# Reading the interface of a neurturin minibinder

The starting design was a 94-residue minibinder that set its β-sheet against strands of the target, neurturin.

Target sequence: MCVPPSDRALLQGAPDAVELRELSPWAARAPGLRRRAGPRRRRARARSGARPCGLRELEVRVSELGLGYTSDETVLFRYCAGACEAAVRIYDLGLRRLRQRRRVRKERVRAHPCCRPTAYEEEVSFLDVHSRYHTLQELSARECACV

Starting binder: GLYEFLEELARRLKLYFGRSASLRIQELSRSSYALNIKIGDRRGHLRVNDRGYRFVVVDEEDPPPLIEEEGPLDESQLPELADRIRDALRSFAR

Folding the sequences together gives this model.
Amino acid sequence: MCVPPSDRALLQGAPDAVELRELSPWAARAPGLRRRAGPRRRRARARSGARPCGLRELEVRVSELGLGYTSDETVLFRYCAGACEAAVRIYDLGLRRLRQRRRVRKERVRAHPCCRPTAYEEEVSFLDVHSRYHTLQELSARECACV
Amino acid sequence: GLYEFLEELARRLKLYFGRSASLRIQELSRSSYALNIKIGDRRGHLRVNDRGYRFVVVDEEDPPPLIEEEGPLDESQLPELADRIRDALRSFAR
Repeated sequence: MCVPPSDRALLQGAPDAVELRELSPWAARAPGLRRRAGPRRRRARARSGARPCGLRELEVRVSELGLGYTSDETVLFRYCAGACEAAVRIYDLGLRRLRQRRRVRKERVRAHPCCRPTAYEEEVSFLDVHSRYHTLQELSARECACV
Repeated sequence: GLYEFLEELARRLKLYFGRSASLRIQELSRSSYALNIKIGDRRGHLRVNDRGYRFVVVDEEDPPPLIEEEGPLDESQLPELADRIRDALRSFAR
């Protein structure tokens, strides 16, 4: 898990006490006896969050990257995601122990593997709305690993 | 498909230009691709999808475009498109 358990961004992506805002009063009224929708195949089998670290893809407009380019072009953005629990190393275990014993200076240290790029695509090129040619380095991941 | 179309086009251009041109295929989406071309101080950017193509040549340092062309894309027209691109780029090769 590369995001600390207290990362507000992940928790804010889920409703903050917000189940209350989006919660359907209708569902709360159905007696517990009314389980029409038993767990469906949609979620009944695999849990997507349990997938191993690997490469993912997303089609994005260049303008969506927030890098200041005004372009109508679409690029393929590749990124790393997935679980790294099985990739815990002796390094992680040792650092956790020393941190617990306060033998590590008070600073941010990470004692767990994270799914991150280990190689990037060489170049991504596009034209902006003024027909200027742009090339970006290290935009998309090419290889992912738990590091 | 479109990737193979660009592979063959790149092959033809490379046979003609040799070391004068550098060519690279870039995936833009699941259904669209670009062929990026470098010749001298010029850059070519050929986008293709199932509806057509857009080809632009620019000076690396200065706009505006030196060449702009777009049209429908038909796999049977690959030789003609390759010839047009070759001819357009020939003036920039040394």

All structures and binding outcomes here came from computation, not measurement.

Along the binder's first strand, Arg24 formed a salt bridge with target Glu123, Gln26 lay against target Val124 and Ser125, and Leu28 paired its backbone with target Leu76. Just beyond, binder Arg30 reached target Glu57 and Glu59. On the sheet face, binder Arg43, His45 and Val56 covered a patch formed by target Leu127 and Tyr133. All mutations below were in the binder, and the template means the best design at that point.

## The first strand and the sheet beside it

Q26R+G44S+E68D ranked far worse than the starting template. The variant could not be placed reliably on the target, so its contacts were unknown. Binder Gln26 had hydrogen-bonded to the backbone of target Ser125, and a longer, charged arginine may have fitted poorly there, though the other mutations could have contributed.

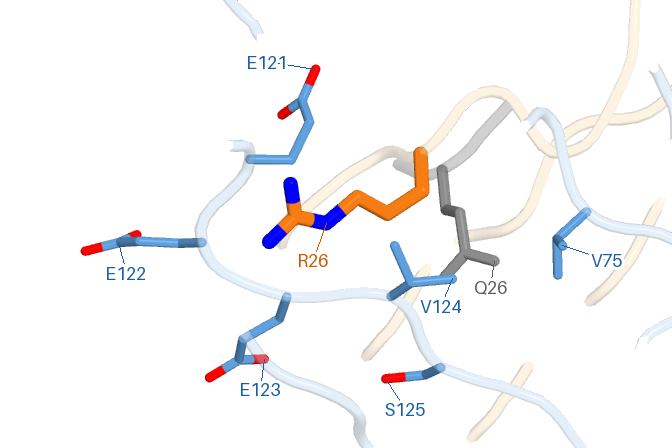
Q26R near target Glu123, Val124 and Ser125, with the old side chain gray, the new one orange and target residues blue. Dashes in these pictures mark polar contacts in a single prediction; the description keeps to bonds found in a majority of the models.

Q26M+L28I+R43W was predicted to bind far worse, with no dependable pose. Methionine lacked the polar amide of binder Gln26, isoleucine added branching beside the backbone pairing with target Leu76, and tryptophan replaced a flexible arginine against target Tyr133. Any of these might have disturbed the fit.

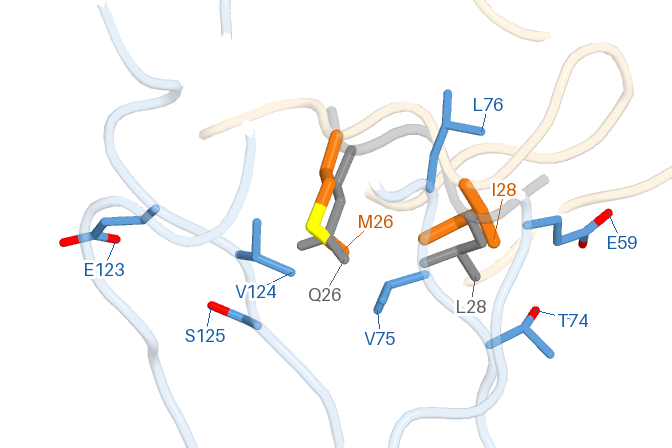
Q26M and L28I beside target Leu76, Val124 and Ser125.

With R24H+Q26Y+H45W, the ranking fell sharply and the placement became uncertain. Histidine probably could not keep Arg24's salt bridge to target Glu123, while the larger rings may have crowded target Ser125, Leu127 and Tyr133.

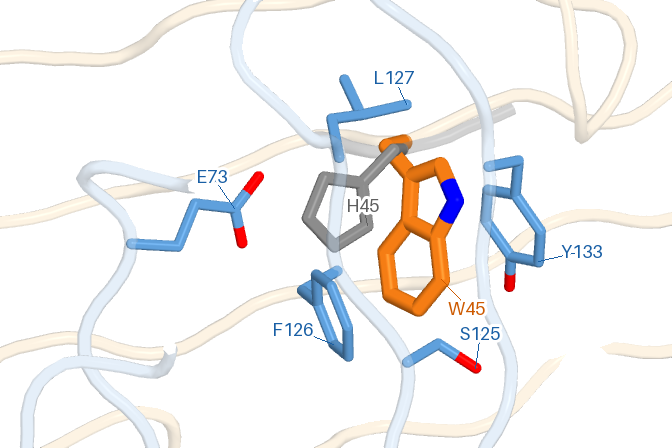
H45W laid onto the template's pose, near target Glu73, Leu127 and Tyr133.

R24E+E27D+R30D was expected to be a much weaker binder. No trustworthy pose emerged, but charge repulsion was a plausible cause: acids replaced the arginines that had paired with target Glu123 and Glu57.

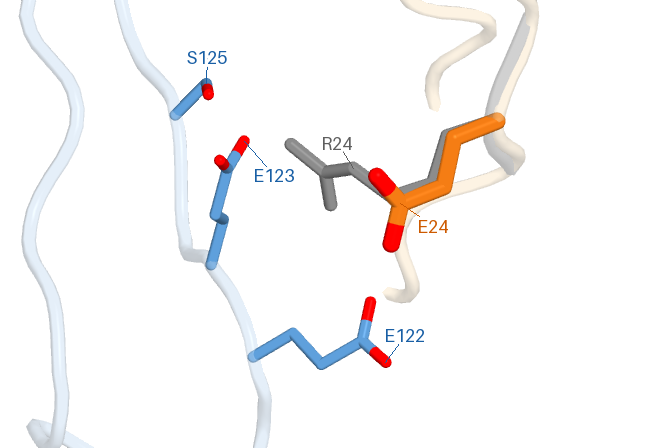
R24E overlaid on the template's pose, by target Glu122, Glu123 and Ser125.

E27L+N36L+R47N also ranked far worse, without a settled binding mode. Binder Glu27 had sat close to the like charge of target Glu57 but formed a salt bridge with target Arg78, and leucine could do neither. Binder Arg47 had rested on target Glu73, while Asn36 only grazed the target. Their effects could not be separated.

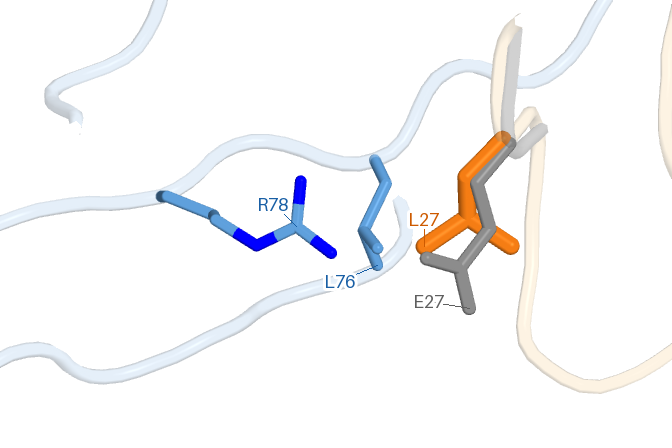
E27L placed on the template's pose, beside target Leu76 and Arg78.

Predicted binding dropped steeply for L28N+R47L+R54I, and its position on the target was unresolved. Binder Arg54 had only brushed target Leu127, so the polar replacement in the first strand or the loss of positive charge near target Glu73 may have mattered more.

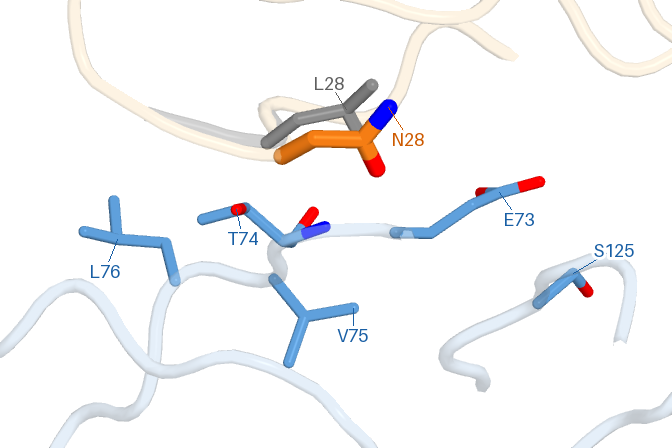
L28N superimposed on the template's pose, near target Thr74, Val75 and Leu76.

L28F+R54H+V58T ranked far below the template, again with no reliable pose. Binder Leu28 had bonded to the target through its backbone, and Arg54 and Val58 made only glancing contact, so the old contacts offered little explanation.

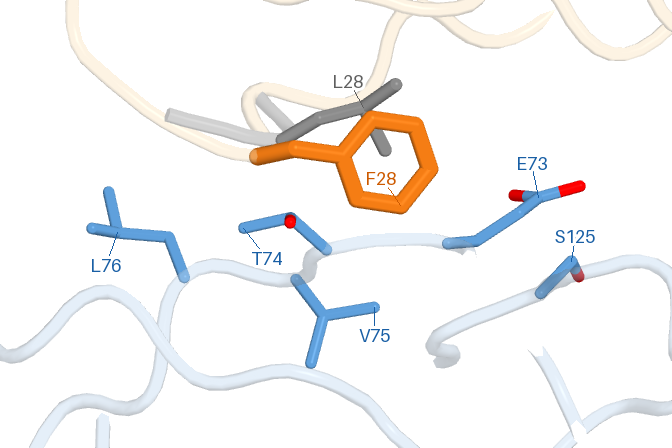
L28F laid onto the template's pose, near target Glu73, Val75 and Leu76.

E27K+L28M+H45A was predicted to bind better and became the template. Binder Lys27 still lay against target Leu76, giving up the salt bridge to target Arg78 but also ending the like-charge approach to target Glu57. Binder Met28 touched target Glu73, while the backbone bond to target Leu76 was gone. Binder Ala45 lost histidine's hydrogen bond to target Glu73 yet stayed against target Leu127 and Tyr133.

Elsewhere, binder Arg47 gained a salt bridge with target Glu73, and binder Arg30 with target Glu59. Better charge matching and less bulk on the sheet may have helped, although no mutation was tested alone.

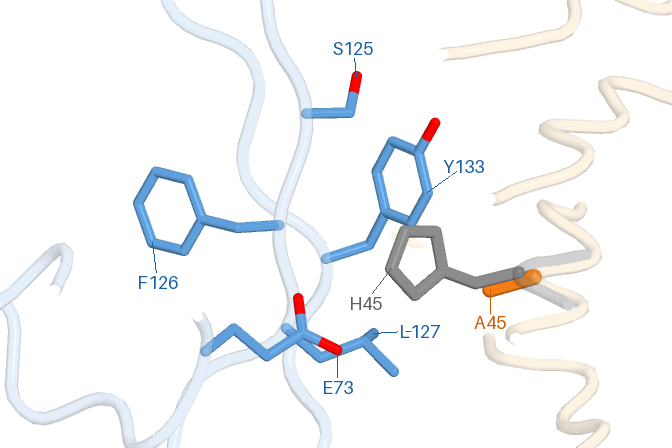
H45A with target Glu73, Leu127 and Tyr133.

## The loops and their neighbours

D41E+D62G+P63A ranked better than that template and was carried forward. Binder Asp62 had made no lasting contact, whereas Gly62 hydrogen-bonded through its backbone to target Arg132 and to the backbone of target Tyr133. Binder Ala63 gave up most of proline's packing against target Arg132, and position 41 stayed out of contact. Glycine's flexibility, together with removal of the proline ring, plausibly let the loop settle along the target strand. Binder Gln26 and Asn36 also gained hydrogen bonds to target Ser125.

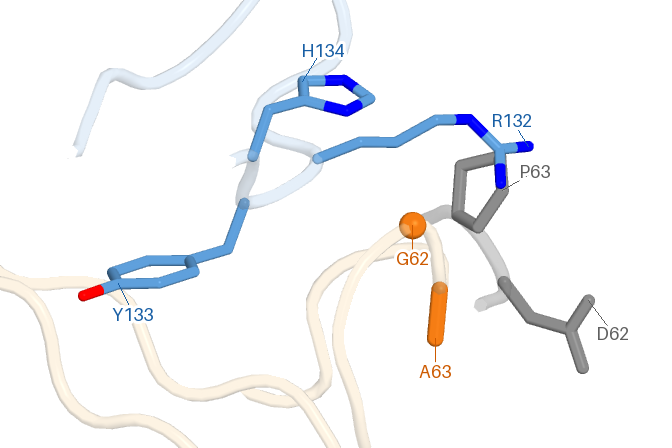
D62G and P63A near target Arg132, Tyr133 and His134, with the old binder laid onto the new pose.

L15S+R30S+V58T ranked about the same, so the template stayed. Binder Ser30 kept the backbone hydrogen bond to target Glu59 and replaced the salt bridge with a side-chain hydrogen bond. Binder Thr58 sat more loosely on target Tyr133, and position 15 was off the interface. A new salt bridge from binder Lys38 to target Glu123 may have offset the losses.

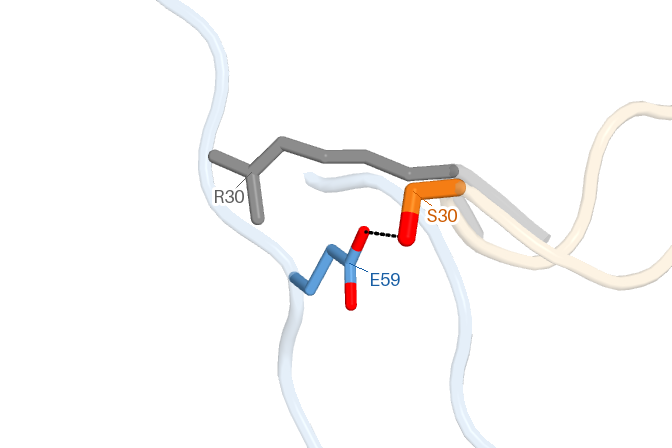
R30S beside target Glu59.

L15S+R19D+A21V left predicted binding essentially unchanged and was not kept. None of these helix and loop positions made steady contact with the target before or after, which probably explained the tolerance.

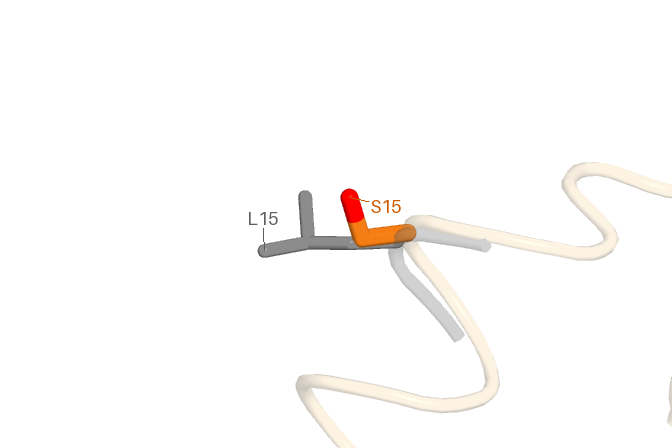
L15S, with no target residue near enough to be drawn.

A21V+R51E+V58T came out level with the template, which was retained. Binder positions 21 and 51 stayed clear of the target. Threonine at 58 again loosened the contact with target Tyr133, and binder Lys38 again paired with target Glu123, suggesting that valine's packing was dispensable or readily compensated.

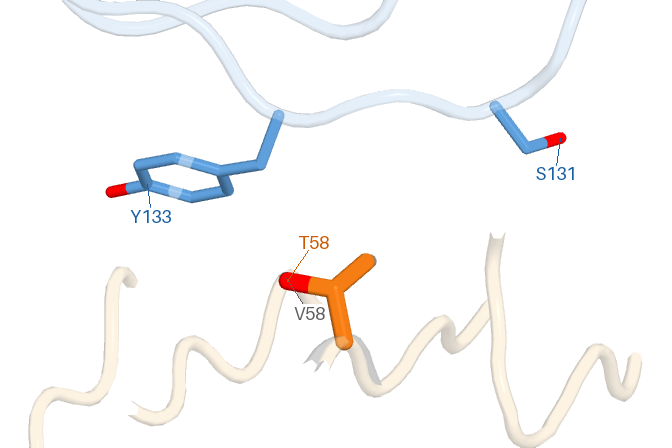
V58T near target Ser131 and Tyr133.

## Around target Ser131 and the acidic side chains

V56F+P64D+P65L was expected to be a far weaker binder. Binder Pro64 and Pro65 had rested against target Arg132 and Ser131, respectively, and neither replacement held a contact. Binder Phe56 still met target Leu127 but no longer Ser131. A new backbone bond from binder Ala63 to target Ser131 evidently did not compensate. Losing the rigid prolines, adding a bulky ring, or both may have unsettled this region.

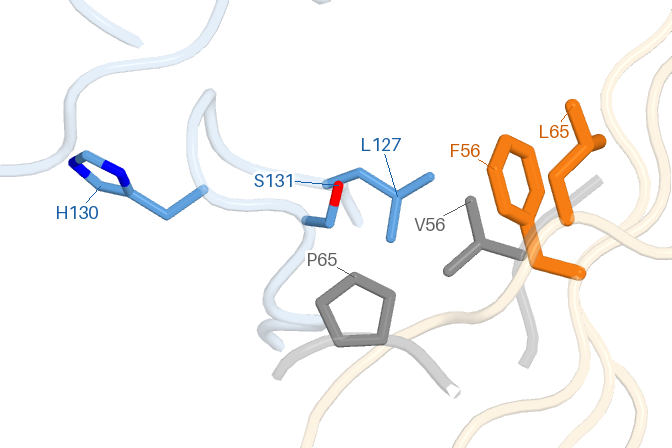
V56F and P65L with target Leu127, His130 and Ser131.

R30Y+G62D+A63W ranked worse. Binder Tyr30 lay against target Glu57 and Glu59 and kept its backbone bond, but lost the salt bridge. Binder Asp62 lost the backbone bonds to target Arg132 and Tyr133, and Trp63 found no steady partner. Because the Ser30 variant had tolerated losing that salt bridge, the changes at 62 and 63 seemed the likelier cause.

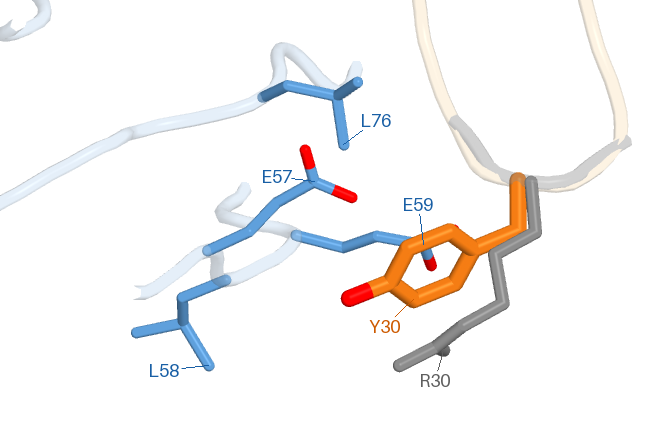
R30Y beside target Glu57, Glu59 and Leu76.

For R24L+S29A+E61Q, the prediction was weaker binding. Binder Leu24 lost arginine's salt bridge and hydrogen bond to target Glu123. Binder Ala29 only skimmed target Glu59, which also lost its salt bridge with binder Arg30. Binder Gln61 preserved glutamate's packing on target Tyr133 and hydrogen bonds to target Thr135, so the first-strand mutations were the more probable cause.

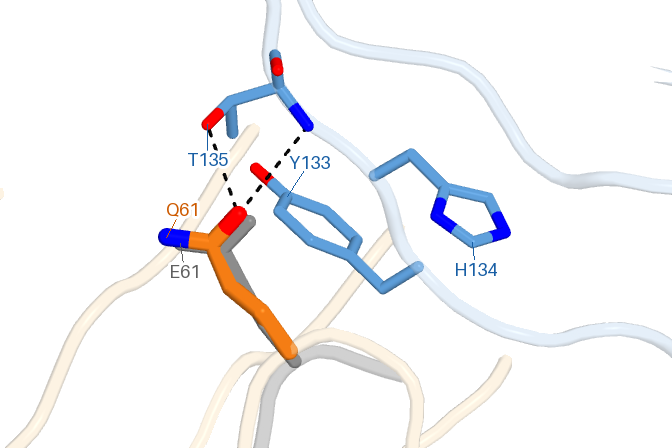
E61Q with target Tyr133, His134 and Thr135.

## The whole interface

The best design combined E27K+L28M+H45A with D41E+D62G+P63A. It ranked far better than the start and had a confidently predicted interface.

Final binder: GLYEFLEELARRLKLYFGRSASLRIQKMSRSSYALNIKIGERRGALRVNDRGYRFVVVDEEGAPPLIEEEGPLDESQLPELADRIRDALRSFAR

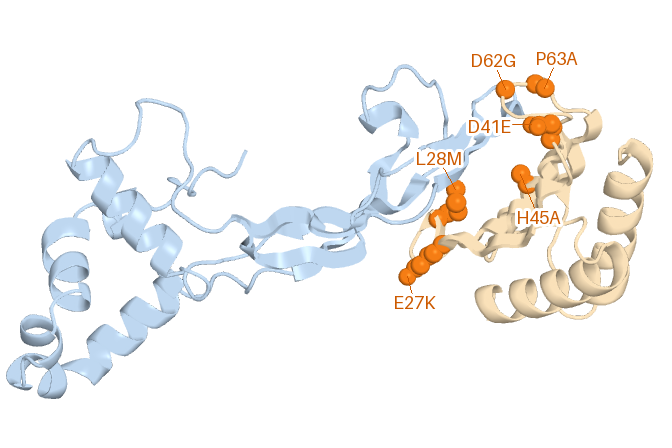
The final complex, with the target pale blue, the binder pale orange and side chains that differ from the start as orange spheres.

Since mutations came in groups, preferences at single positions remained inferences. The predictions favored positive charge facing neurturin's acids: binder Arg24 at target Glu123, Arg47 at target Glu73 and Arg30 at target Glu59, where serine was also tolerated. They favored binder Gln26 against target Ser125, Lys27 against target Leu76, and compact Ala45 and Val56 over target Leu127. Along target Ser131 to Thr135, the preferred binder loop had a hydrogen-bonding side chain at 61, glycine at 62, alanine at 63 and prolines at 64 and 65. They disfavored variants that replaced binder Arg24 or Gln26, pointed acids at the target's glutamates, put large aromatics at 45 or 56, or stripped that loop of its contacts.